# Changing a minibinder against PqqD, trial by trial

The target is coenzyme PQQ synthesis protein D (PqqD) from Hahella.

Target sequence: MEAITRDDVVMHSDKQVSCSVDQGVVVMHVNAGEFYDLNHSASDVWRLLDSPTKVSTLCDRLREKYNVDSERCEKDVLNLLNRLQEKGVIEAQK

Starting binder sequence: SKKKRKKLKKSTKEQEKELEEIRKETGEEIREKIEEAEKEGKELTEKEEDKIKKKPLAKFIKKHPDNLPINDDLNLPDYPPKNQ

Co-folded model of the target and the binder:
């Protein structure tokens, strides 16, 4: 409902299951029975959410692995997180 | 196994129904096991949740490697890797 911001802490919802497949992750929403495919970099974010994690920390961790500036990384990560929240597979604490 | 393309048949409606039933059964199995643990007053460890949640999903994916019924793709851009 509310958009995720850089100061929010995010985590996996208890309404999902996920599994590594090849180079990515497949996420299933247990109630909706829907499957979502995450590419390599999105899967890196997903795995970091095994523990509650602040959005800015996610960006810092991605930038340790990937060559991307901080402004672009934050924009892309927030976009992904808001889509994941819309699907109900992550939760945010504010 | 050499072709990674999704295989679509003319009677996809029946395939979609079968896959949806498998999805629902997998989700119901996971929920049932969680409810059983809660009913017994058990709190599941992270390891036990992995066993209940991830193993059934992995088994389902292994059974359907080329035609998973993906509802949406949730991606980031393909960033170049950082050289240390």
């Amino acid at each position: 409902m509310e958009a995720i911001t850089r100061d929010d802490v995010v985590m996996h919802s208890d309404k999902q299951v996920s599994c590594s497949v090849d180079q990515g992750v497949v996420v299933m929403h247990v109630n909706a029975g829907e499957f979502y495919d995450l590419n390599h970099s999105a899967s890196d974010v997903w795995r970091l959410l095994d523990s509650p994690t602040k959005v800015s920390t996610l960006c810092d961790r991605l930038r340790e692995k990937y060559n991307v500036d901080s402004e672009r990384c934050e924009k892309d990560v927030l976009n992904l997180l808001n889509r994941l929240q819309e699907k109900g597979v992550i939760e945010a604490q504010k | 196994s050499k072709k990674k393309r999704k295989k679509l048949k003319k009677s996809t409606k029946e395939q979609e129904k079968e896959l949806e039933e498998i999805r629902k059964e997998t989700g119901e199995e996971i929920r049932e096991k969680i409810e059983e643990a809660e009913k017994e007053g058990k709190e599941l460890t992270e390891k036990e949740e992995d066993k209940i949640k991830k193993k059934p999903l992995a088994k389902f994916i292994k059974k359907h490697p080329d035609n998973l019924p993906i509802n949406d793709d949730l991606n980031l851009p393909d960033y170049p890797p950082k050289n240390q």

All structures and binding outcomes here are computed predictions, not laboratory measurements.

## Trial 1: R23I

Binder R23, in the first helix, lies against target G33 and F35. The R23I variant is predicted to bind about as tightly as the starting design, which remains the baseline. The isoleucine only grazes target M28 and V30, suggesting that the arginine's contacts contribute little.

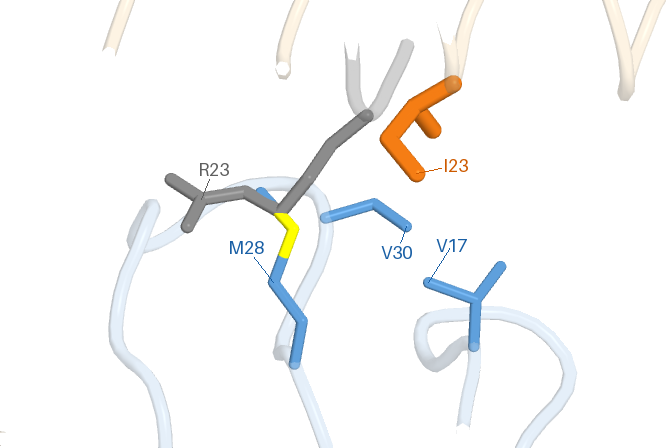
R23I near target V17, M28 and V30, with the old binder overlaid on the new pose, the old side chain gray, the new one orange and target residues blue. Dashes in these pictures mark polar contacts in a single prediction; only those that persist from model to model count as bonds in the text.

## Trial 2: D50N

Binder D50, in the second helix, has no steady contact with the target. Variant D50N is predicted to be strongly affinity-enhancing and becomes the baseline.

N50 rests against target D14, and neighboring contacts shift. Binder E46 gains a salt bridge to target K15, while binder K53 and K54 hydrogen-bond to target N31 and the Q16 backbone, respectively. Some packing against target V17 and S18 is lost. Asparagine is about the size of aspartate but uncharged, so it probably lets the helix approach target D14 without repulsion.

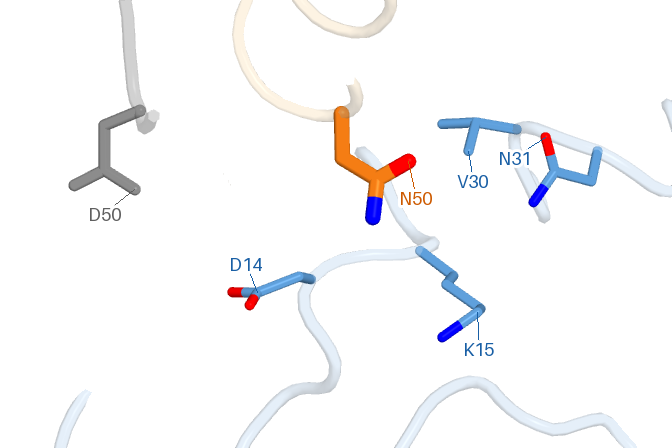
D50N near target D14, K15, V30 and N31, with the old binder overlaid on the new pose.

## Trial 3: L76K, Y79G and P80S

In the binder's C-terminal loop, L76 sits against target S41, A42, D76 and L80, and its backbone bonds to target N39. Binder Y79 contacts target Y66 and V68 and hydrogen-bonds to D76, while binder P80 makes a backbone hydrogen bond with target N67.

In this binder, the combined changes sharply reduce predicted binding and are dropped. All three positions lose steady contact, and binder K82 loses its bonds to the target backbone. Removing hydrophobic bulk and loosening the chain probably releases the loop, though no single change can be blamed.

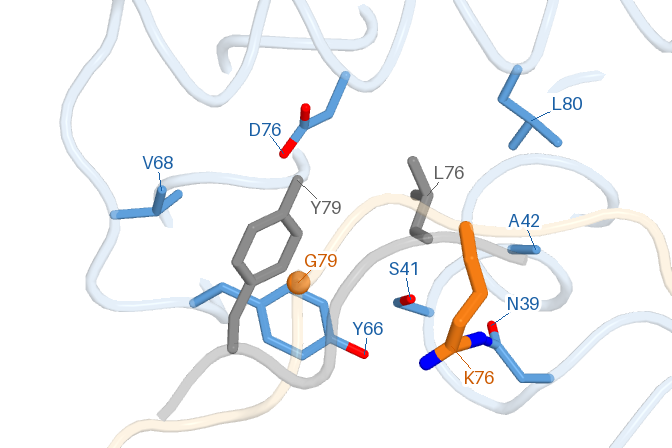
L76K and Y79G with target N39, S41, A42, Y66, V68, D76 and L80.

## Trial 4: K54R

Binder K54, in the second helix, touches target D14 and hydrogen-bonds to the target's Q16 backbone. The modelled K54R complex is less tight than the baseline, so lysine stays. Arginine bonds to the target's D14 backbone instead and lies along Q16 and V17. Since the charge is unchanged, its broader tip may fit this site less well.

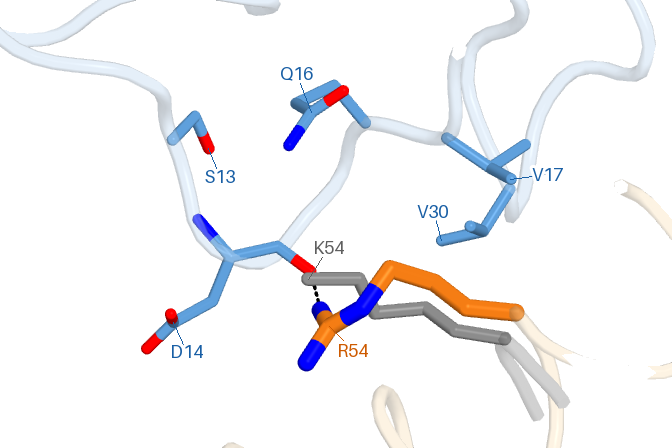
K54R with target S13, D14, Q16, V17 and V30.

## Trial 5: D72E

Binder D72, in the short strand, pairs its backbone with target F35 and D37, touches Y36 and forms a salt bridge with K87. Variant D72E is computed to be affinity-enhancing and joins D50N in the baseline.

Glutamate keeps the backbone pairing and bridges to both target R83 and K87, although binder L74 loses contact with K87. The extra methylene probably helps the acid reach both basic side chains.

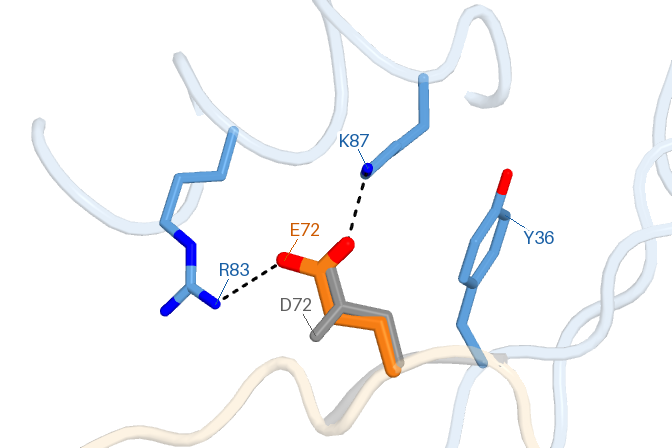
D72E with target Y36, R83 and K87.

## Trial 6: K4R

Binder K4, in the N-terminal loop, makes no lasting target contact. K4R leaves predicted binding essentially unaltered and is not kept. Arginine finds no partner either, which likely explains the result.

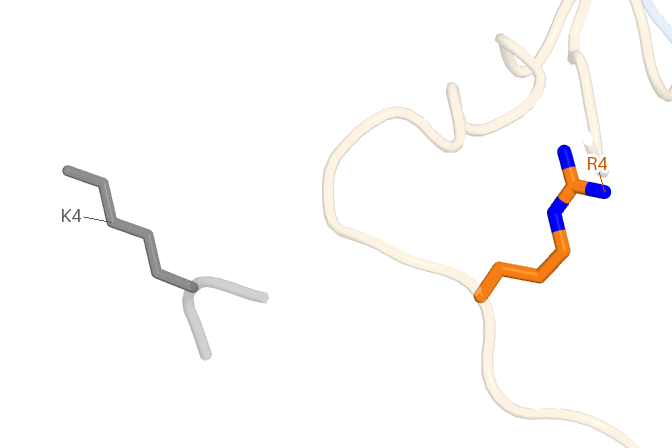
K4R, with the old binder overlaid on the new pose and no target residue close enough to draw.

## Trial 7: K2Q

Binder K2, in the same loop, is also free of steady contacts. The K2Q variant is expected to bind about as tightly as the baseline, which stands. Glutamine remains unengaged, so the charge here appears dispensable.

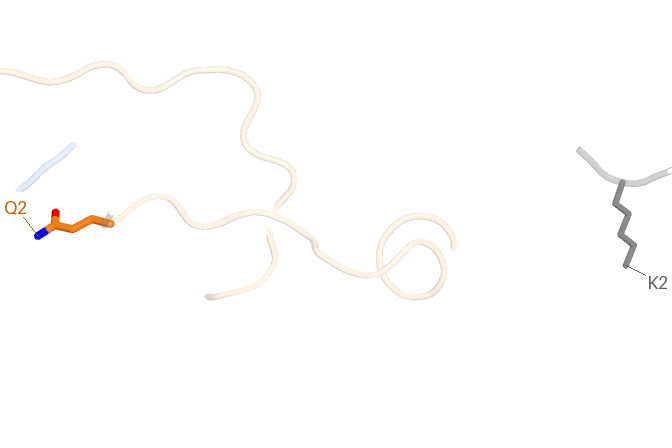
K2Q in an overlay of the old binder on the new pose, with no target residue nearby.

## Trial 8: N71K

Binder N71, just before the strand, touches target E34 and bonds to the target's F35 backbone through both its side chain and its backbone. Variant N71K is predicted to be affinity-preserving and is not adopted.

Lysine keeps the backbone bond and adds contact with target Y36, but the side-chain bond goes, and binder E72 loses its contacts with target F35 and Y36. Gains and losses may cancel.

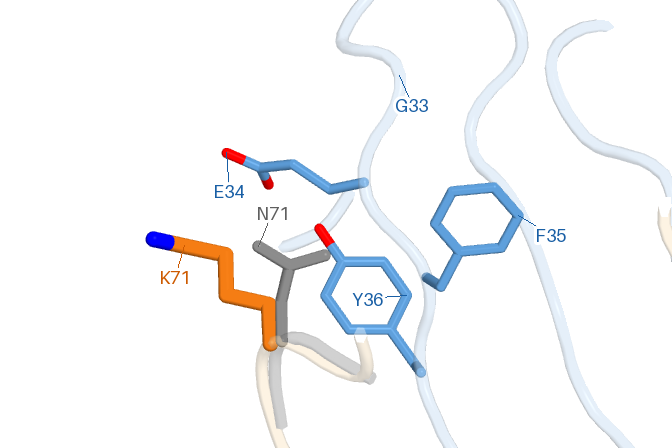
N71K with target G33, E34, F35 and Y36.

## Trial 9: P81S

Binder P81, in the C-terminal loop, only brushes target K65, Y66 and N67. In this binder, P81S makes little difference to modelled binding, and the baseline stays. Serine is just as peripheral, suggesting that the interface does not need this proline's ring.

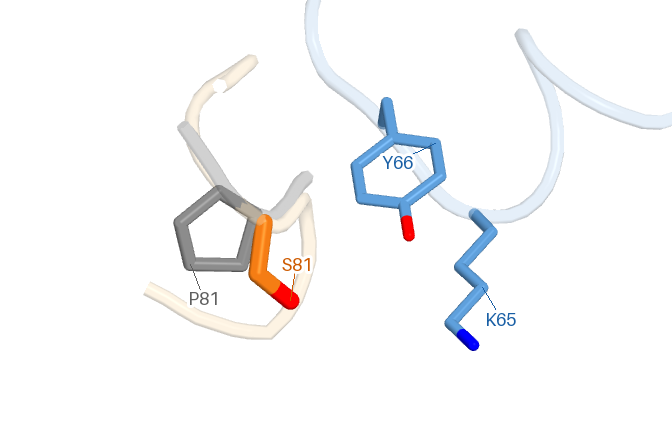
P81S with target K65 and Y66.

## Trial 10: P80W

The adjacent binder residue, P80, shares a backbone hydrogen bond with target N67. The P80W complex is predicted to be less tight than the baseline, and the change is discarded.

Tryptophan reaches target L62, Y66, V68, C73 and D76, and the N67 bond passes to binder P81. Meanwhile, binder Y79 loses target Y66 and V68, and binder P77 loses its bond to target S41. The large ring seems to compete with Y79, gaining contacts at the expense of a better loop arrangement.

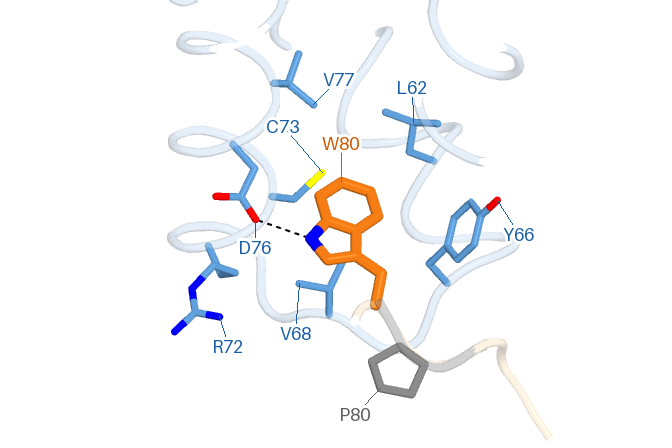
P80W near target L62, Y66, V68, C73 and D76, with the old binder overlaid on the new pose.

## Trial 11: L68K

Binder L68, in the loop after the second helix, rests on target V26 and F35. Variant L68K is computed to be strongly affinity-lowering, so leucine is retained. Lysine touches the same residues, so the contacts alone do not explain the drop. A likely cost is drawing a charged group partly out of water onto a hydrophobic patch.

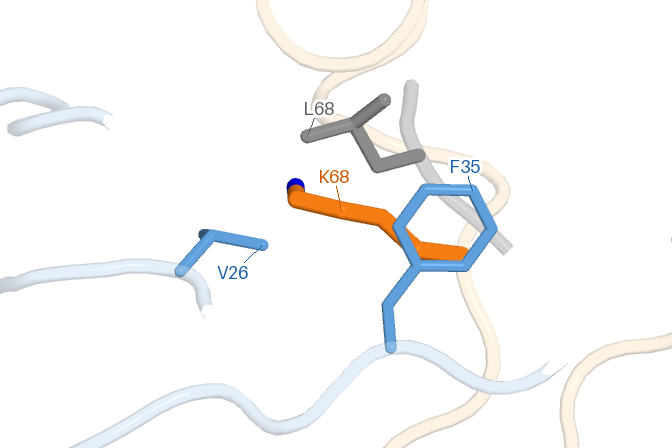
L68K with target V26 and F35.

## Trial 12: R23Y

In the current baseline, binder R23 has no steady target contact. Here R23Y boosts predicted binding and is carried forward with D50N and D72E.

Tyrosine hydrogen-bonds to the backbone of target V30. Binder N50 and I61 gain contact with target V30 and M28, respectively, while binder E72 loses target F35 and Y36. A hydroxyl on a long, rigid side chain may supply what isoleucine could not, although R23I was tried on a different baseline.

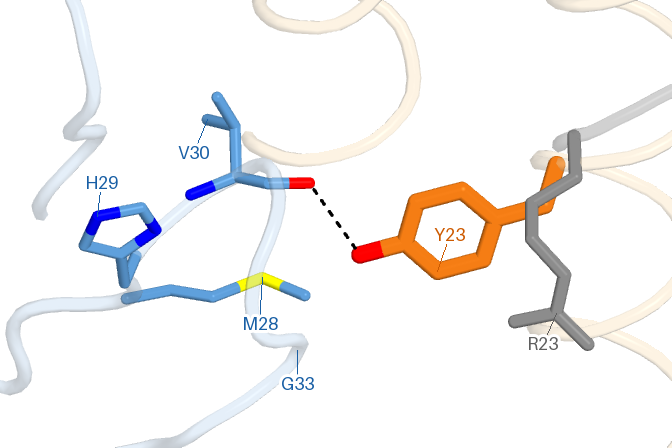
R23Y with target M28, H29, V30 and G33.

## Trial 13: P81D

Binder P81 still skims target K65, Y66 and N67. The modelled P81D complex is about as tight as the baseline, which is unchanged. Aspartate makes the same faint contacts and no salt bridge to target K65, so its charge apparently adds little.

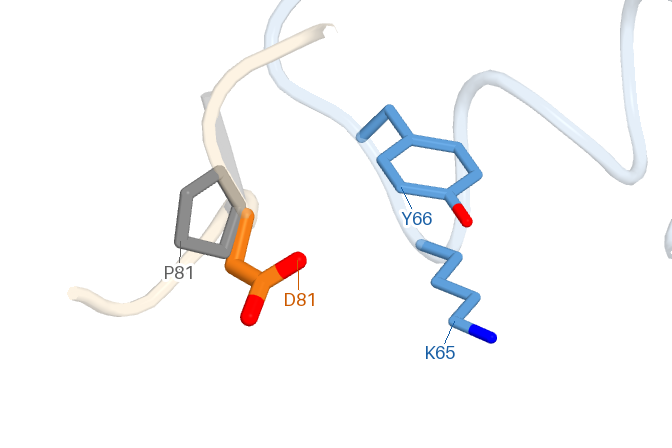
P81D with target K65 and Y66.

## Trial 14: D66N, N71K and N75D

These changes lie in the loops flanking the binder's strand. Binder D66 sits near the like-charged target D22, binder N71 engages target E34 and F35, and binder N75 touches target N39 and bonds to its backbone. The combined variant is predicted to be affinity-preserving and is set aside.

N66 removes the like-charge pairing, K71 forms a salt bridge with target E34 but lacks the side-chain bond to F35, and D75 keeps the existing contacts. The apparent electrostatic gains may be small in water, or the changes may offset one another.

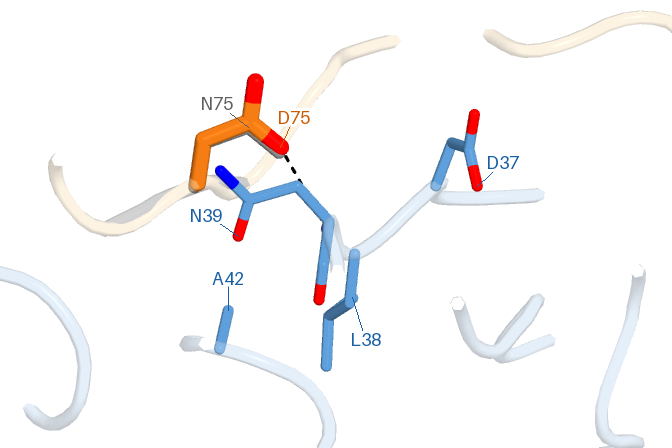
N75D with target D37, L38, N39 and A42.

## Trial 15: I70L

Binder I70, in the loop leading into the strand, contacts target V26 and D37. In this binder, I70L reduces computed binding and is rejected. Leucine keeps both partners, but binder L68 loses target F35 and binder K82 loses target E64. Moving the side chain's branch point may disturb how the loop sits on the target.

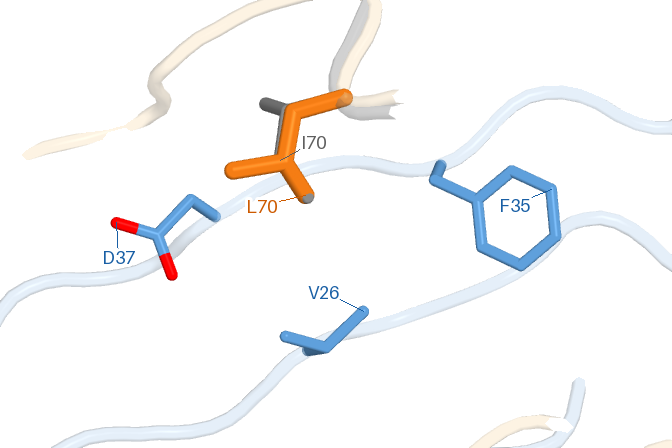
I70L with target V26, F35 and D37.

## Trial 16: R5A, L19A and L76Y

Binder R5, in the N-terminal loop, has no steady partner. Binder L19, in the first helix, touches target F35, and binder L76 nestles among target S41, A42, D76 and L80. The variant is predicted to bind far less tightly than the baseline and is dropped.

The binder cannot be placed reliably, so its new contacts are unknown. Tyrosine may be too large for the leucine's site, or A19 may leave a gap beside target F35, but these effects cannot be separated.

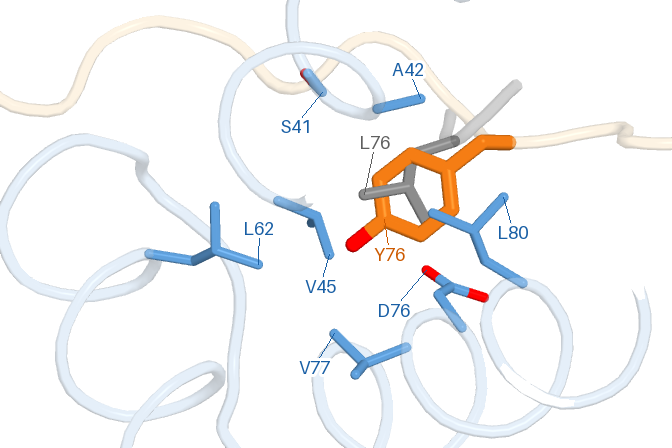
L76Y with target S41, A42, V45, L62, D76, V77 and L80.

## Trial 17: N71K

N71K is now tried alone on the baseline containing Y23, where binder N71 still engages target E34 and F35. The variant is again computed to be affinity-preserving and is not kept. Lysine trades the side-chain bond to target F35 for a salt bridge to E34, apparently an even exchange.

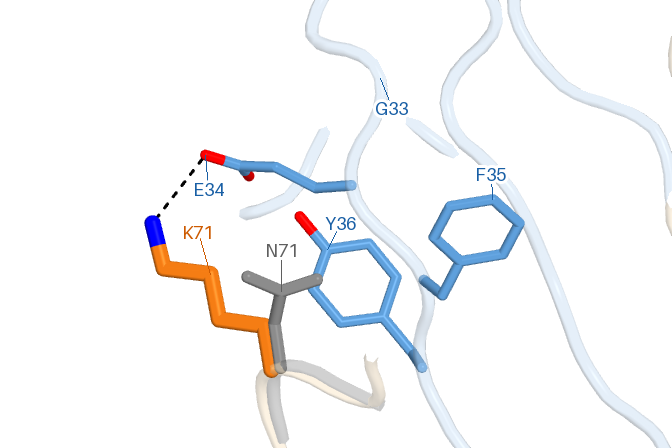
N71K beside target G33, E34, F35 and Y36.

## Trial 18: K7H, P65A and P81D

All three changes fall in binder loops. K7 has no steady contact, P65 grazes target V21, and P81 lightly meets target K65, Y66 and N67. Together, the changes boost predicted binding and enter the baseline.

Binder H7 hydrogen-bonds to target D37, binder A65 settles against target V21, and binder D81 stays peripheral. Binder K54 and I61 also gain contacts, and binder D66 is no longer close to target D22. P81D alone was neutral, which points toward K7H, P65A or the combination, without isolating the cause.

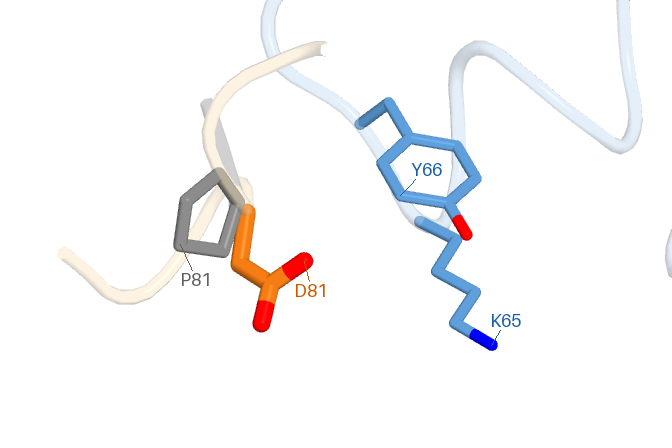
P81D beside target K65 and Y66.

## The final design

The best design comes from trial 18 and carries K7H, R23Y, D50N, P65A, D72E and P81D. It is predicted to bind far better than the start, with a confidently modelled interface.

Final binder sequence: SKKKRKHLKKSTKEQEKELEEIYKETGEEIREKIEEAEKEGKELTEKEENKIKKKPLAKFIKKHADNLPINEDLNLPDYPDKNQ

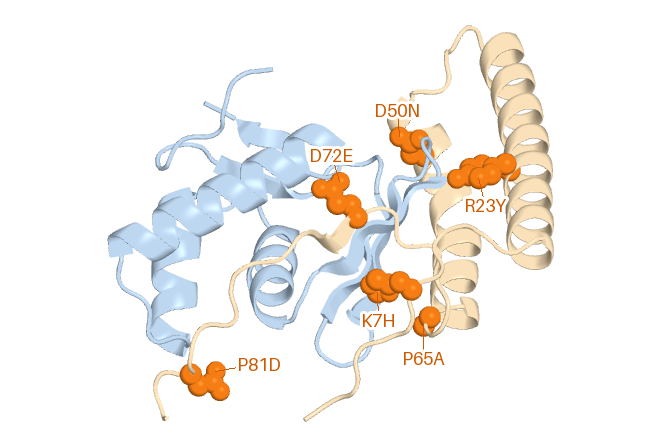
The whole final complex, with the target pale blue, the binder pale orange and side chains that differ from the start as orange spheres.

## What this target wants from a binder

The predictions favor hydrophobic cover over target V26, M28 and F35, supplied by binder L57, F60, I61, L68, P69 and I70. Both chemistry and shape appear to matter: leucine is strongly preferred to lysine at 68, and isoleucine is preferred to leucine at 70. Alongside this patch, binder N71, E72 and L74 pair with the target's backbone at F35 and D37. Glutamate is favored at 72, where it reaches target R83 and K87.

Near target D14, the predictions favor neutral asparagine over aspartate at binder position 50, the largest gain seen, and lysine over arginine at 54. Tyrosine suits binder position 23, within bonding reach of the target's V30 backbone. Binder H7 and A65 are supported only as part of a combination.

Along the target's helices, the predictions favor keeping the binder's aliphatic L76, aromatic Y79 and compact P80, although the evidence for the first two comes from combined changes. Binder positions 2, 4, 71 and 81 tolerate the substitutions tried. The main things to avoid appear to be an acid facing target D14, a charge on the hydrophobic patch, and changes that strip or crowd the binder's C-terminal loop.